User: The target is a tail protein with this sequence: MSNETDNVITLETPIKRGEQLINSVTLMKPNAGTLRGLSLASVANADVDALIKVLPRITSPSLTEQEVGALDLVDMVALAGKVVGFLSPASAQ
The starting binder is this nanobody: QVQLVESGGGLVQAGGSLRLSCAASGSLSNVLAYGWYRQAPGKQRELVAAIFRSGSTLYADSVKGRFTISRDNAKNTVYLQMNSLKPGDTAVYYCNLYKWEGGEWVSYWGQGTQVTVSS

The two are predicted to dock like this:
């Protein structure tokens, strides 16, 4: 079971919001409501279009779709791993 | 327990093309993504292309439209087709495999292959 700091991703390239920078985001575990209107399989397999739609729903501060689509690639890979990790039955390993 | 072997690098004139290959072997379960990174002398290593388990791809702006990442699952091999090469593409290119292992995400790296683009 990860602690809360394990759900925090420090961005390699901070996101600019006016005069403010977002240096990190906290990811929350999605539930069935969070995934409404999305293909679970697409999210679980790290489909980029699906990730752009789900990440705004589970990040704090909440990112926009435009911000997710403009993420540095390394940050997108890191966030994708976190999302997929939430959906994987880790105990089945 | 994963080994990655890159090939296909070399010297090419500006405007030319190269195709890099990365053969993966070992324990290949729970792979999320393959990536191609590059590192030029005195620069930080940068991710230039990634392909996810879904088949979705991402590209750095500097290579978009010129480079294509692809994967042959039967051969456990990932490719980087590099077209319209520029001197600024000169770097060591590294294959990366990102997988779930032992309760965490782990990267495996190849030894790299040199690409040199002459003007």
Where do they meet?

Advisor: Mainly on a helical, largely nonpolar target surface running from L73 to V84, and on the neighbouring stretch from A44 to V48. The binder reaches it with all three CDR loops and framework residue L47. Numbering is sequential along each chain, without an antibody scheme. All structures and binding effects here are computed, not observed.

User: Binder N30 in CDR1 grazes target Q93, and Y98 in CDR3 rests on target V77. What's the likely effect of N30L with Y98K?

Advisor: Likely a gain in binding, and the pair becomes the working design. L30 packs against target A92, while K98 still meets V77, presumably through its hydrocarbon stem. Binder W100 now lies on target G85 and S88 and hydrogen-bonds to the P89 backbone, though binder L32 leaves A80 and R53 loses its bond to N45. The added packing may explain the gain, but neither mutation can be credited alone.

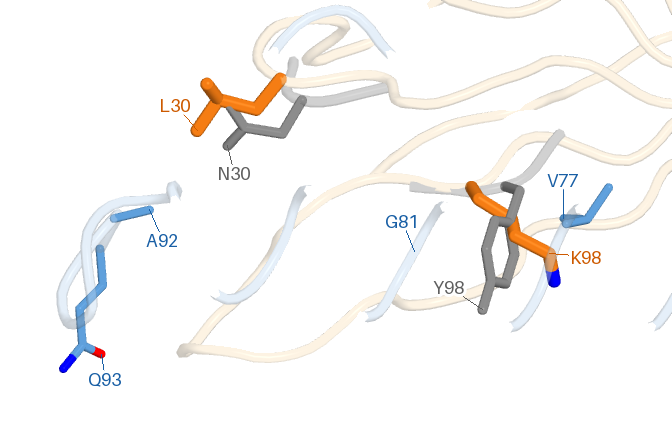
N30L and Y98K near target V77, G81, A92 and Q93, with old side chains gray, new ones orange and target residues blue. Each close-up shows one of several predicted models, with close polar atoms joined by dashes; the text follows the consensus of the predictions, so the two can differ.

User: In CDR2, F52 covers target A46, V48, V77 and A80, and L58 touches V48, L73 and M76. Suppose someone swapped in F52Y and L58I. Would that be an upgrade?

Advisor: No, a large predicted downgrade. The variant has no reliable docked position. A hydroxyl on a nonpolar patch, or branching nearer the backbone at 58, could spoil the fit.

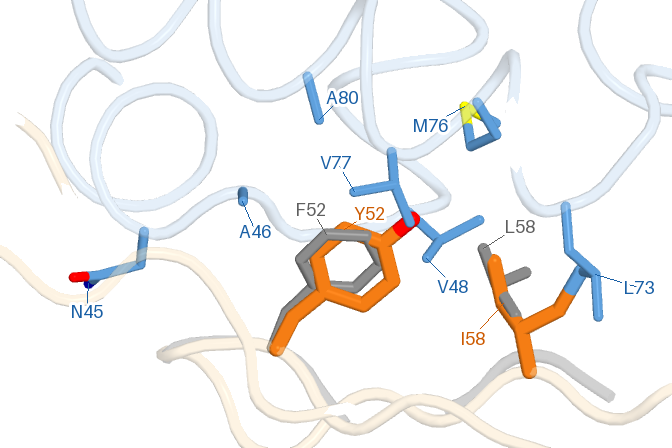
F52Y and L58I with target A46, V48, L73, M76, V77 and A80.

User: CDR2's S54 sits against target N45 and D47, hydrogen-bonding to the N45 and A46 backbones. CDR3's G103 brushes target A90. If S54H and G103D were the only differences from the working design, would binding remain the same?

Advisor: No, it is predicted to decrease sharply, and the binder's placement becomes uncertain. Histidine may be too bulky so near the target backbone, although losing a flexible glycine could also matter.

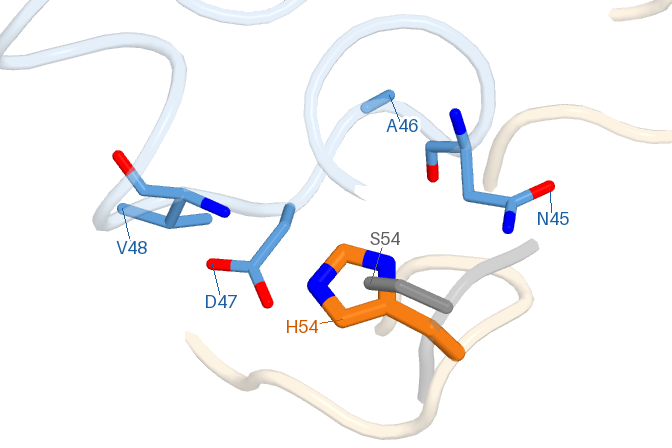
S54H beside target N45, A46, D47 and V48.

User: Binder K98 touches target V77, while W100 lies on G85 and S88 and bonds to the P89 backbone. If the binder carried K98Y and W100L, would binding get stronger?

Advisor: No, it is expected to weaken greatly instead. Y98 still meets V77, but L100 only skims S88. Binder L32 adds target A46 and A80, and R53 bonds to N45, apparently without making up for the lost tryptophan contacts.

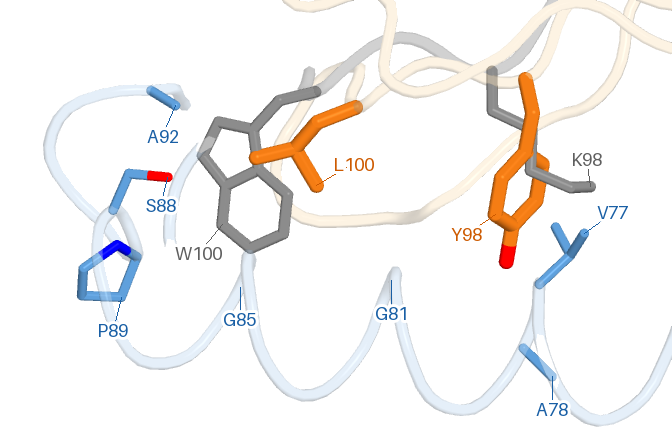
K98Y and W100L with target V77, G81, G85, S88 and P89.

User: Near S54, which holds target N45 to D47, binder S56 nestles against D47 and V48 and hydrogen-bonds to the V48 backbone. Does S54H with S56N cost us anything?

Advisor: Yes, much of the predicted binding is lost, and no trustworthy complex emerges. Both side chains grow, which may push this turn away from the target backbone.

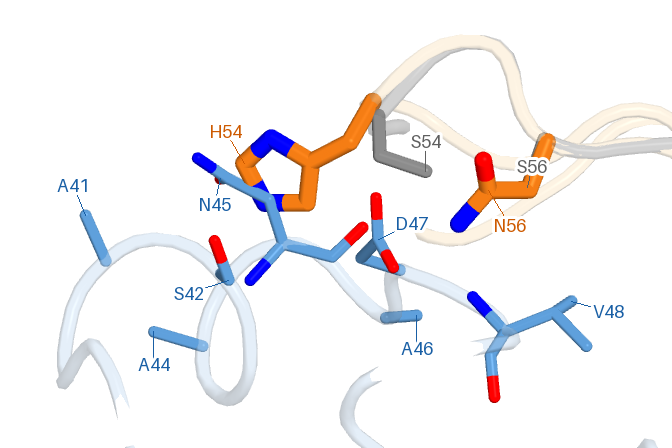
S54H and S56N laid onto the earlier design's pose, near target N45, A46, D47 and V48.

User: Return to binder W100, on target G85, S88 and P89. Describe the change in predicted affinity from W100L alone.

Advisor: Predicted affinity falls. L100 makes only glancing contact with target S91, though binder L32 gains A80 and G81, and R53 bonds to N45. Leucine lacks both the broad ring and the NH donor of tryptophan, which probably explains the loss. The fall is smaller than with K98Y included, suggesting that lysine suits position 98 better in that setting.

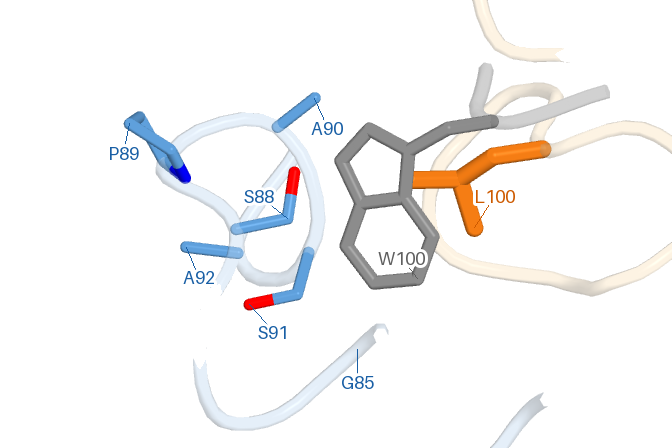
W100L with target G85, S88, P89 and S91.

User: With binder S56 against target D47 and V48, and W100 against G85, S88 and P89, what's the likely effect of S56R with W100I?

Advisor: Likely a large loss in binding, with no dependable placement. Arginine might seem a good partner for acidic D47, but it may not fit where serine does, and isoleucine removes the tryptophan ring. Either could be responsible.

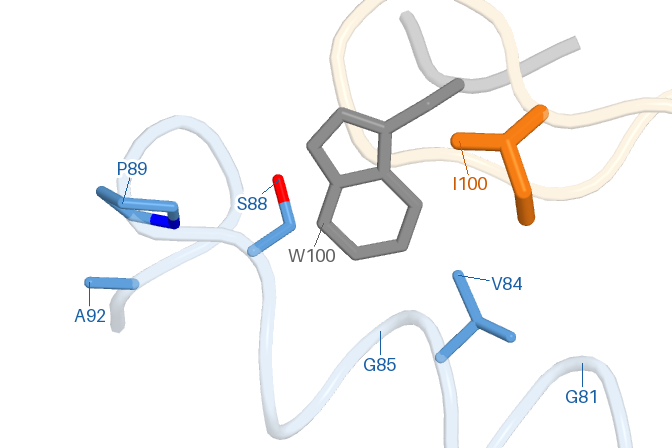
W100I with target V84, G85, S88 and P89.

User: K99 in CDR3 has no lasting contact with the target. Would swapping in K99N be an upgrade?

Advisor: Yes, a predicted upgrade, and it joins the working design. N99 also stays clear of the target. Binder L32 picks up target A80 and G81, and R53 trades a bond to the A44 backbone for one to N45. Those same additions accompany W100L, so they hardly explain the gain. An indirect effect on loop shape or charge is possible.

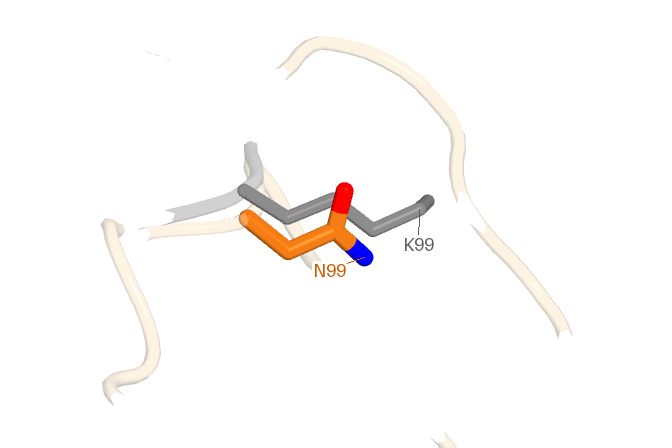
K99N, with no target residue close enough to be drawn.

User: CDR1's L32 now lies on target A80, G81 and V84. If L32I were the only difference, would binding remain the same?

Advisor: No, it is expected to drop steeply. I32 keeps A80 and V84 but exchanges G81 for A46. That modest shift doesn't fully explain the drop, though isoleucine's earlier branching may sit poorly against the helix.

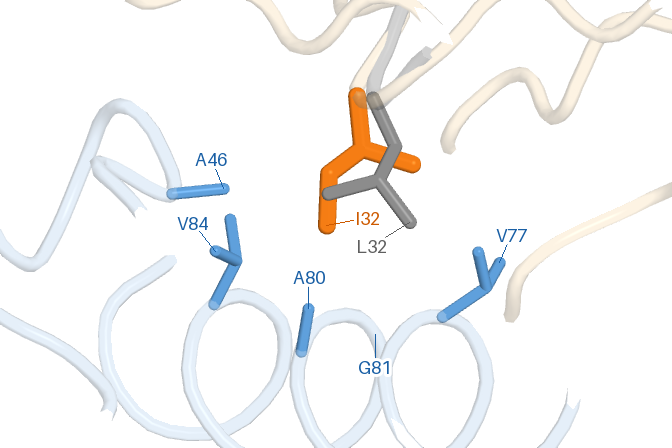
L32I with target A46, A80, G81 and V84.

User: Binder F52 spans target A46, V48, V77 and A80. S56 touches D47 and V48, now hydrogen-bonding to D47 as well as the V48 backbone. Would F52I with S56K make binding stronger?

Advisor: No, it is predicted to weaken severely, and the docking becomes unreliable. Isoleucine probably covers less of the patch than a flat ring, and lysine is far longer than serine. This trial cannot separate the effects.

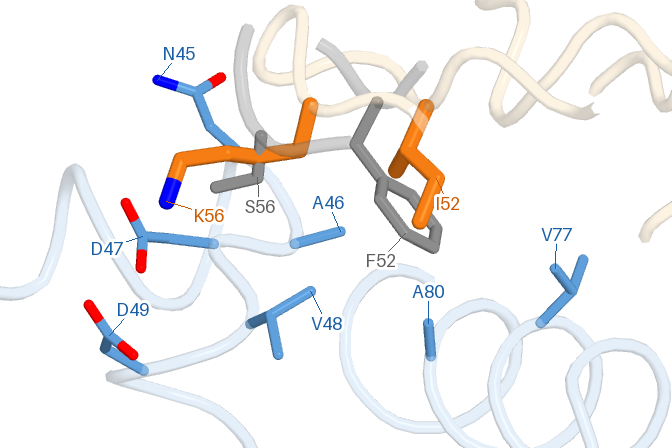
F52I and S56K with target A46, D47, V48, V77 and A80.

User: Binder F52 and L58 share target V48, with F52 extending to A46, V77 and A80, and L58 to L73 and M76. Does F52Q with L58R cost us anything?

Advisor: Yes, the modelled loss is heavy, with no convincing bound arrangement. Polar and charged groups would have to shed water to lie on this hydrophobic surface, probably for little return.

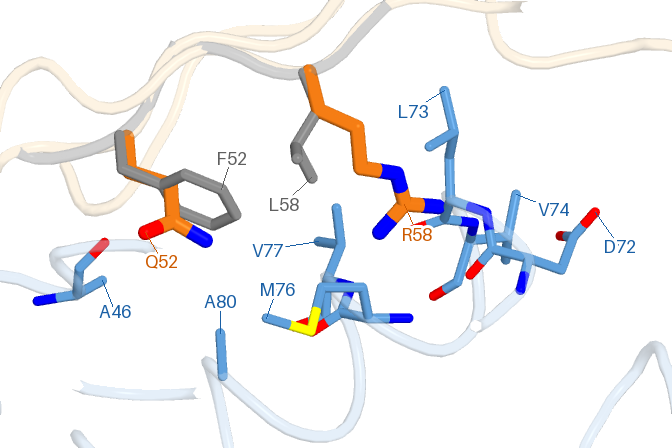
F52Q and L58R laid onto the earlier design's pose, near target A46, L73, M76, V77 and A80.

User: Binder S56 hydrogen-bonds to target D47 and the V48 backbone. How does predicted affinity change with S56Y?

Advisor: Predicted affinity falls a long way. Y56 still touches D47 and V48 and reaches target D49, packing and hydrogen-bonding there, while binder S54 adds a bond to the N45 backbone. Both of S56's hydrogen bonds disappear, however. A hydroxyl close to the binder's backbone seems more valuable here than a longer reach.

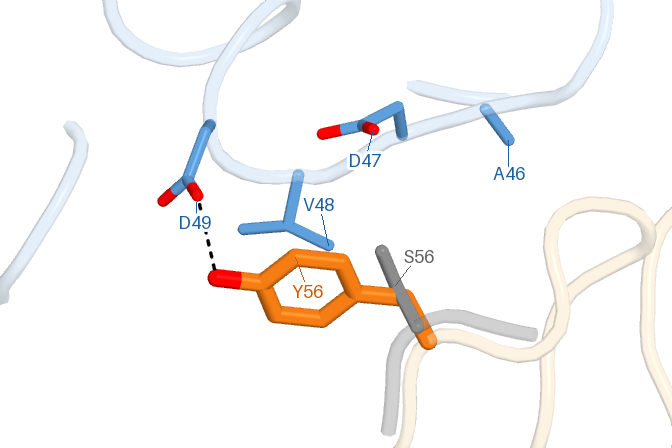
S56Y with target D47, V48 and D49.

User: Binder S54 and S56 together hydrogen-bond along target N45 to V48. What's the likely effect of S54N with S56V?

Advisor: Likely a major loss in binding, and where the binder sits is left unresolved. Valine's side chain cannot hydrogen-bond, and asparagine is larger than serine, so either may disturb this close polar fit.

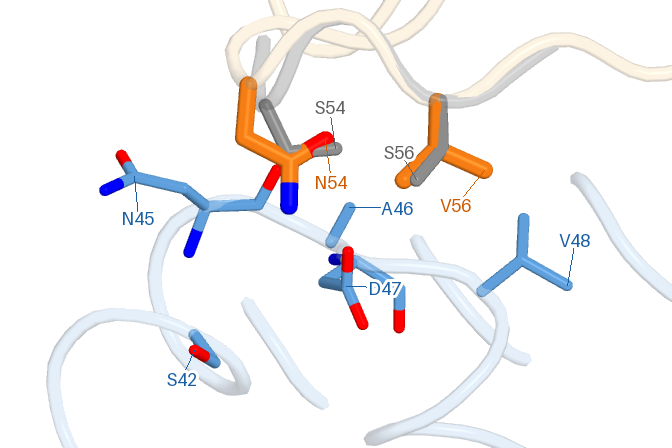
S54N and S56V laid onto the earlier design's pose, near target N45, A46, D47 and V48.

User: Binder K98 rests on target V77, and W100 on G85, S88 and P89. Would K98L with W100T be an upgrade?

Advisor: No, a substantial predicted downgrade. L98 scarcely reaches V77, T100 holds no stable contact, and binder L32 slips off target A80 and G81. Binder R53 and S54 gain bonds to the A44 and N45 backbones, but the thinner packing along the helix seems to outweigh them.

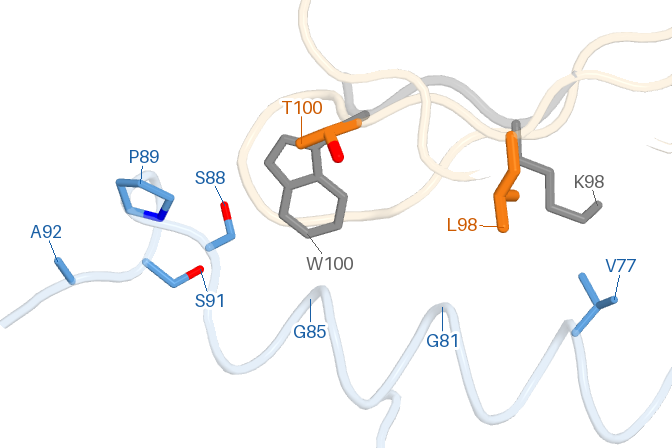
K98L and W100T with target V77, G81, G85, S88 and P89.

User: At either end of CDR2, A50 grazes target V77 and Y59 grazes L73. If A50P and Y59L were the only differences, would binding remain the same?

Advisor: No, it is predicted to increase, and both enter the working design. P50 packs against V77, L59 remains marginal at L73, and binder S54 loses its bond to the A46 backbone. Proline may fill space or stiffen the backbone, but its share of the gain is not isolated.

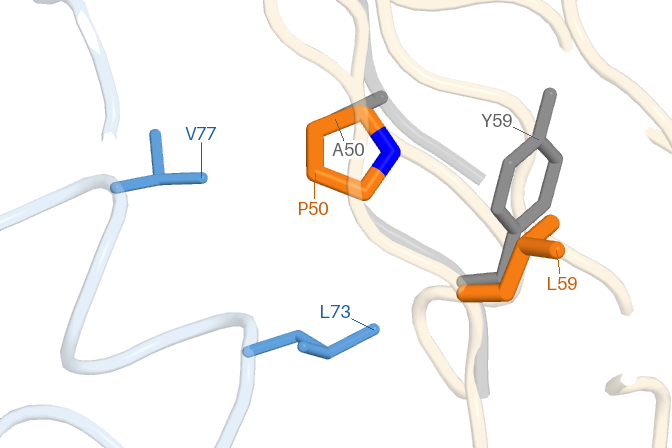
A50P and Y59L with target L73 and V77.

User: Binder S54 touches target N45 and D47, with a backbone-to-backbone hydrogen bond to N45, and L59 skims L73. If the binder carried S54T and L59Y, would binding get stronger?

Advisor: No, it is expected to weaken considerably. T54 keeps the packing but loses the backbone bond, while Y59 only brushes L73. Threonine's extra methyl may displace the turn, though undoing Y59L could contribute too.

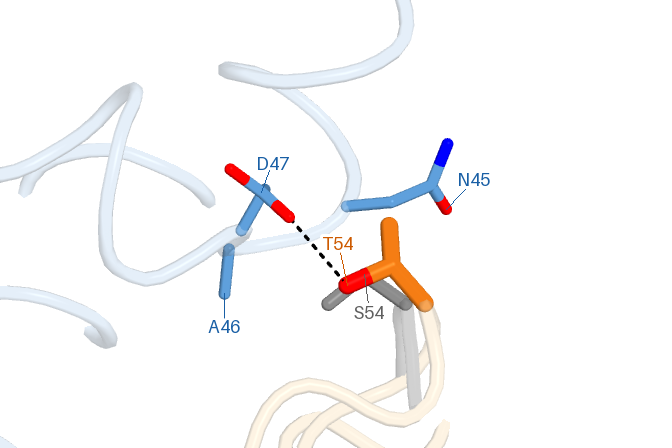
S54T with target N45, A46 and D47.

User: Binder L58 packs against target V48, L73 and M76, and CDR3's G102 lightly touches A90. Does L58Y with G102W cost us anything?

Advisor: Yes, predicted binding suffers badly. Y58 keeps V48 and L73 but loses M76, and W102 finds no lasting partner. Binder S56 comes away from target D47, although S54 regains the A46 backbone. The ring at 58 may shift CDR2, but replacing the glycine could also hurt.

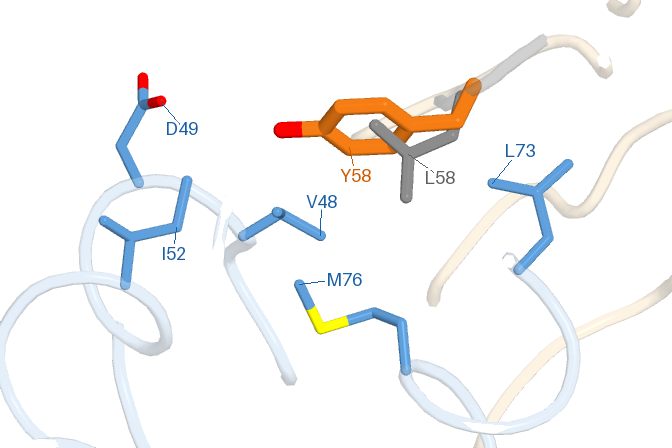
L58Y with target V48, D49, L73 and M76.

User: Which design comes out best, and what does this target want from a binder?

Advisor: The best carries N30L, A50P, Y59L, Y98K and K99N. Its modelled interface is confident, and it is predicted to bind far better than the start.
Its sequence is: QVQLVESGGGLVQAGGSLRLSCAASGSLSLVLAYGWYRQAPGKQRELVAPIFRSGSTLLADSVKGRFTISRDNAKNTVYLQMNSLKPGDTAVYYCNLKNWEGGEWVSYWGQGTQVTVSS

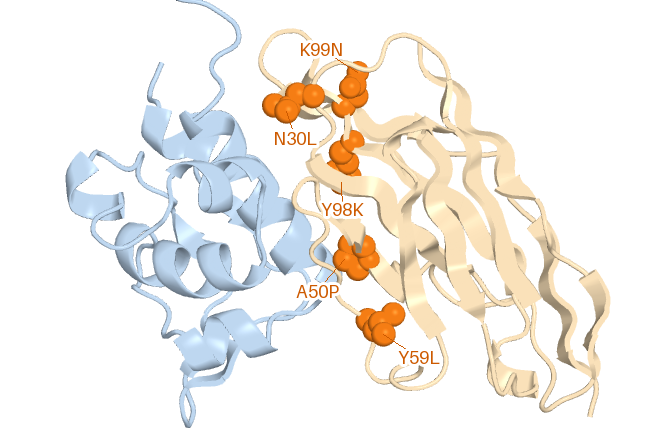
The whole final complex, with the target pale blue, the binder pale orange and side chains that differ from the start as orange spheres.

The predictions favor a closely fitted hydrophobic core: binder F52 over target A46, V48, V77 and A80, L58 on V48, L73 and M76, and L32 on A80, G81 and V84. Binder L47 covers L73 and V74, while P50 and K98 meet V77. Along target G81 to S88, they favor broad rings, with W105 on G81 and V84 and W100 on G85 and S88.

Against target N45 to V48, they favor small hydrogen-bonding serines at binder positions 54 and 56, beside R53 on N45. The case is clearest for L32, S56 and W100, each changed alone, whereas F52, S54 and L58 are changed only in pairs.

The predictions argue against enlarging those serines, shrinking W100, or putting polar groups or even similar-looking substitutes into the core. They favor keeping these anchors and varying the positions around them, including some that make little or no contact with the target.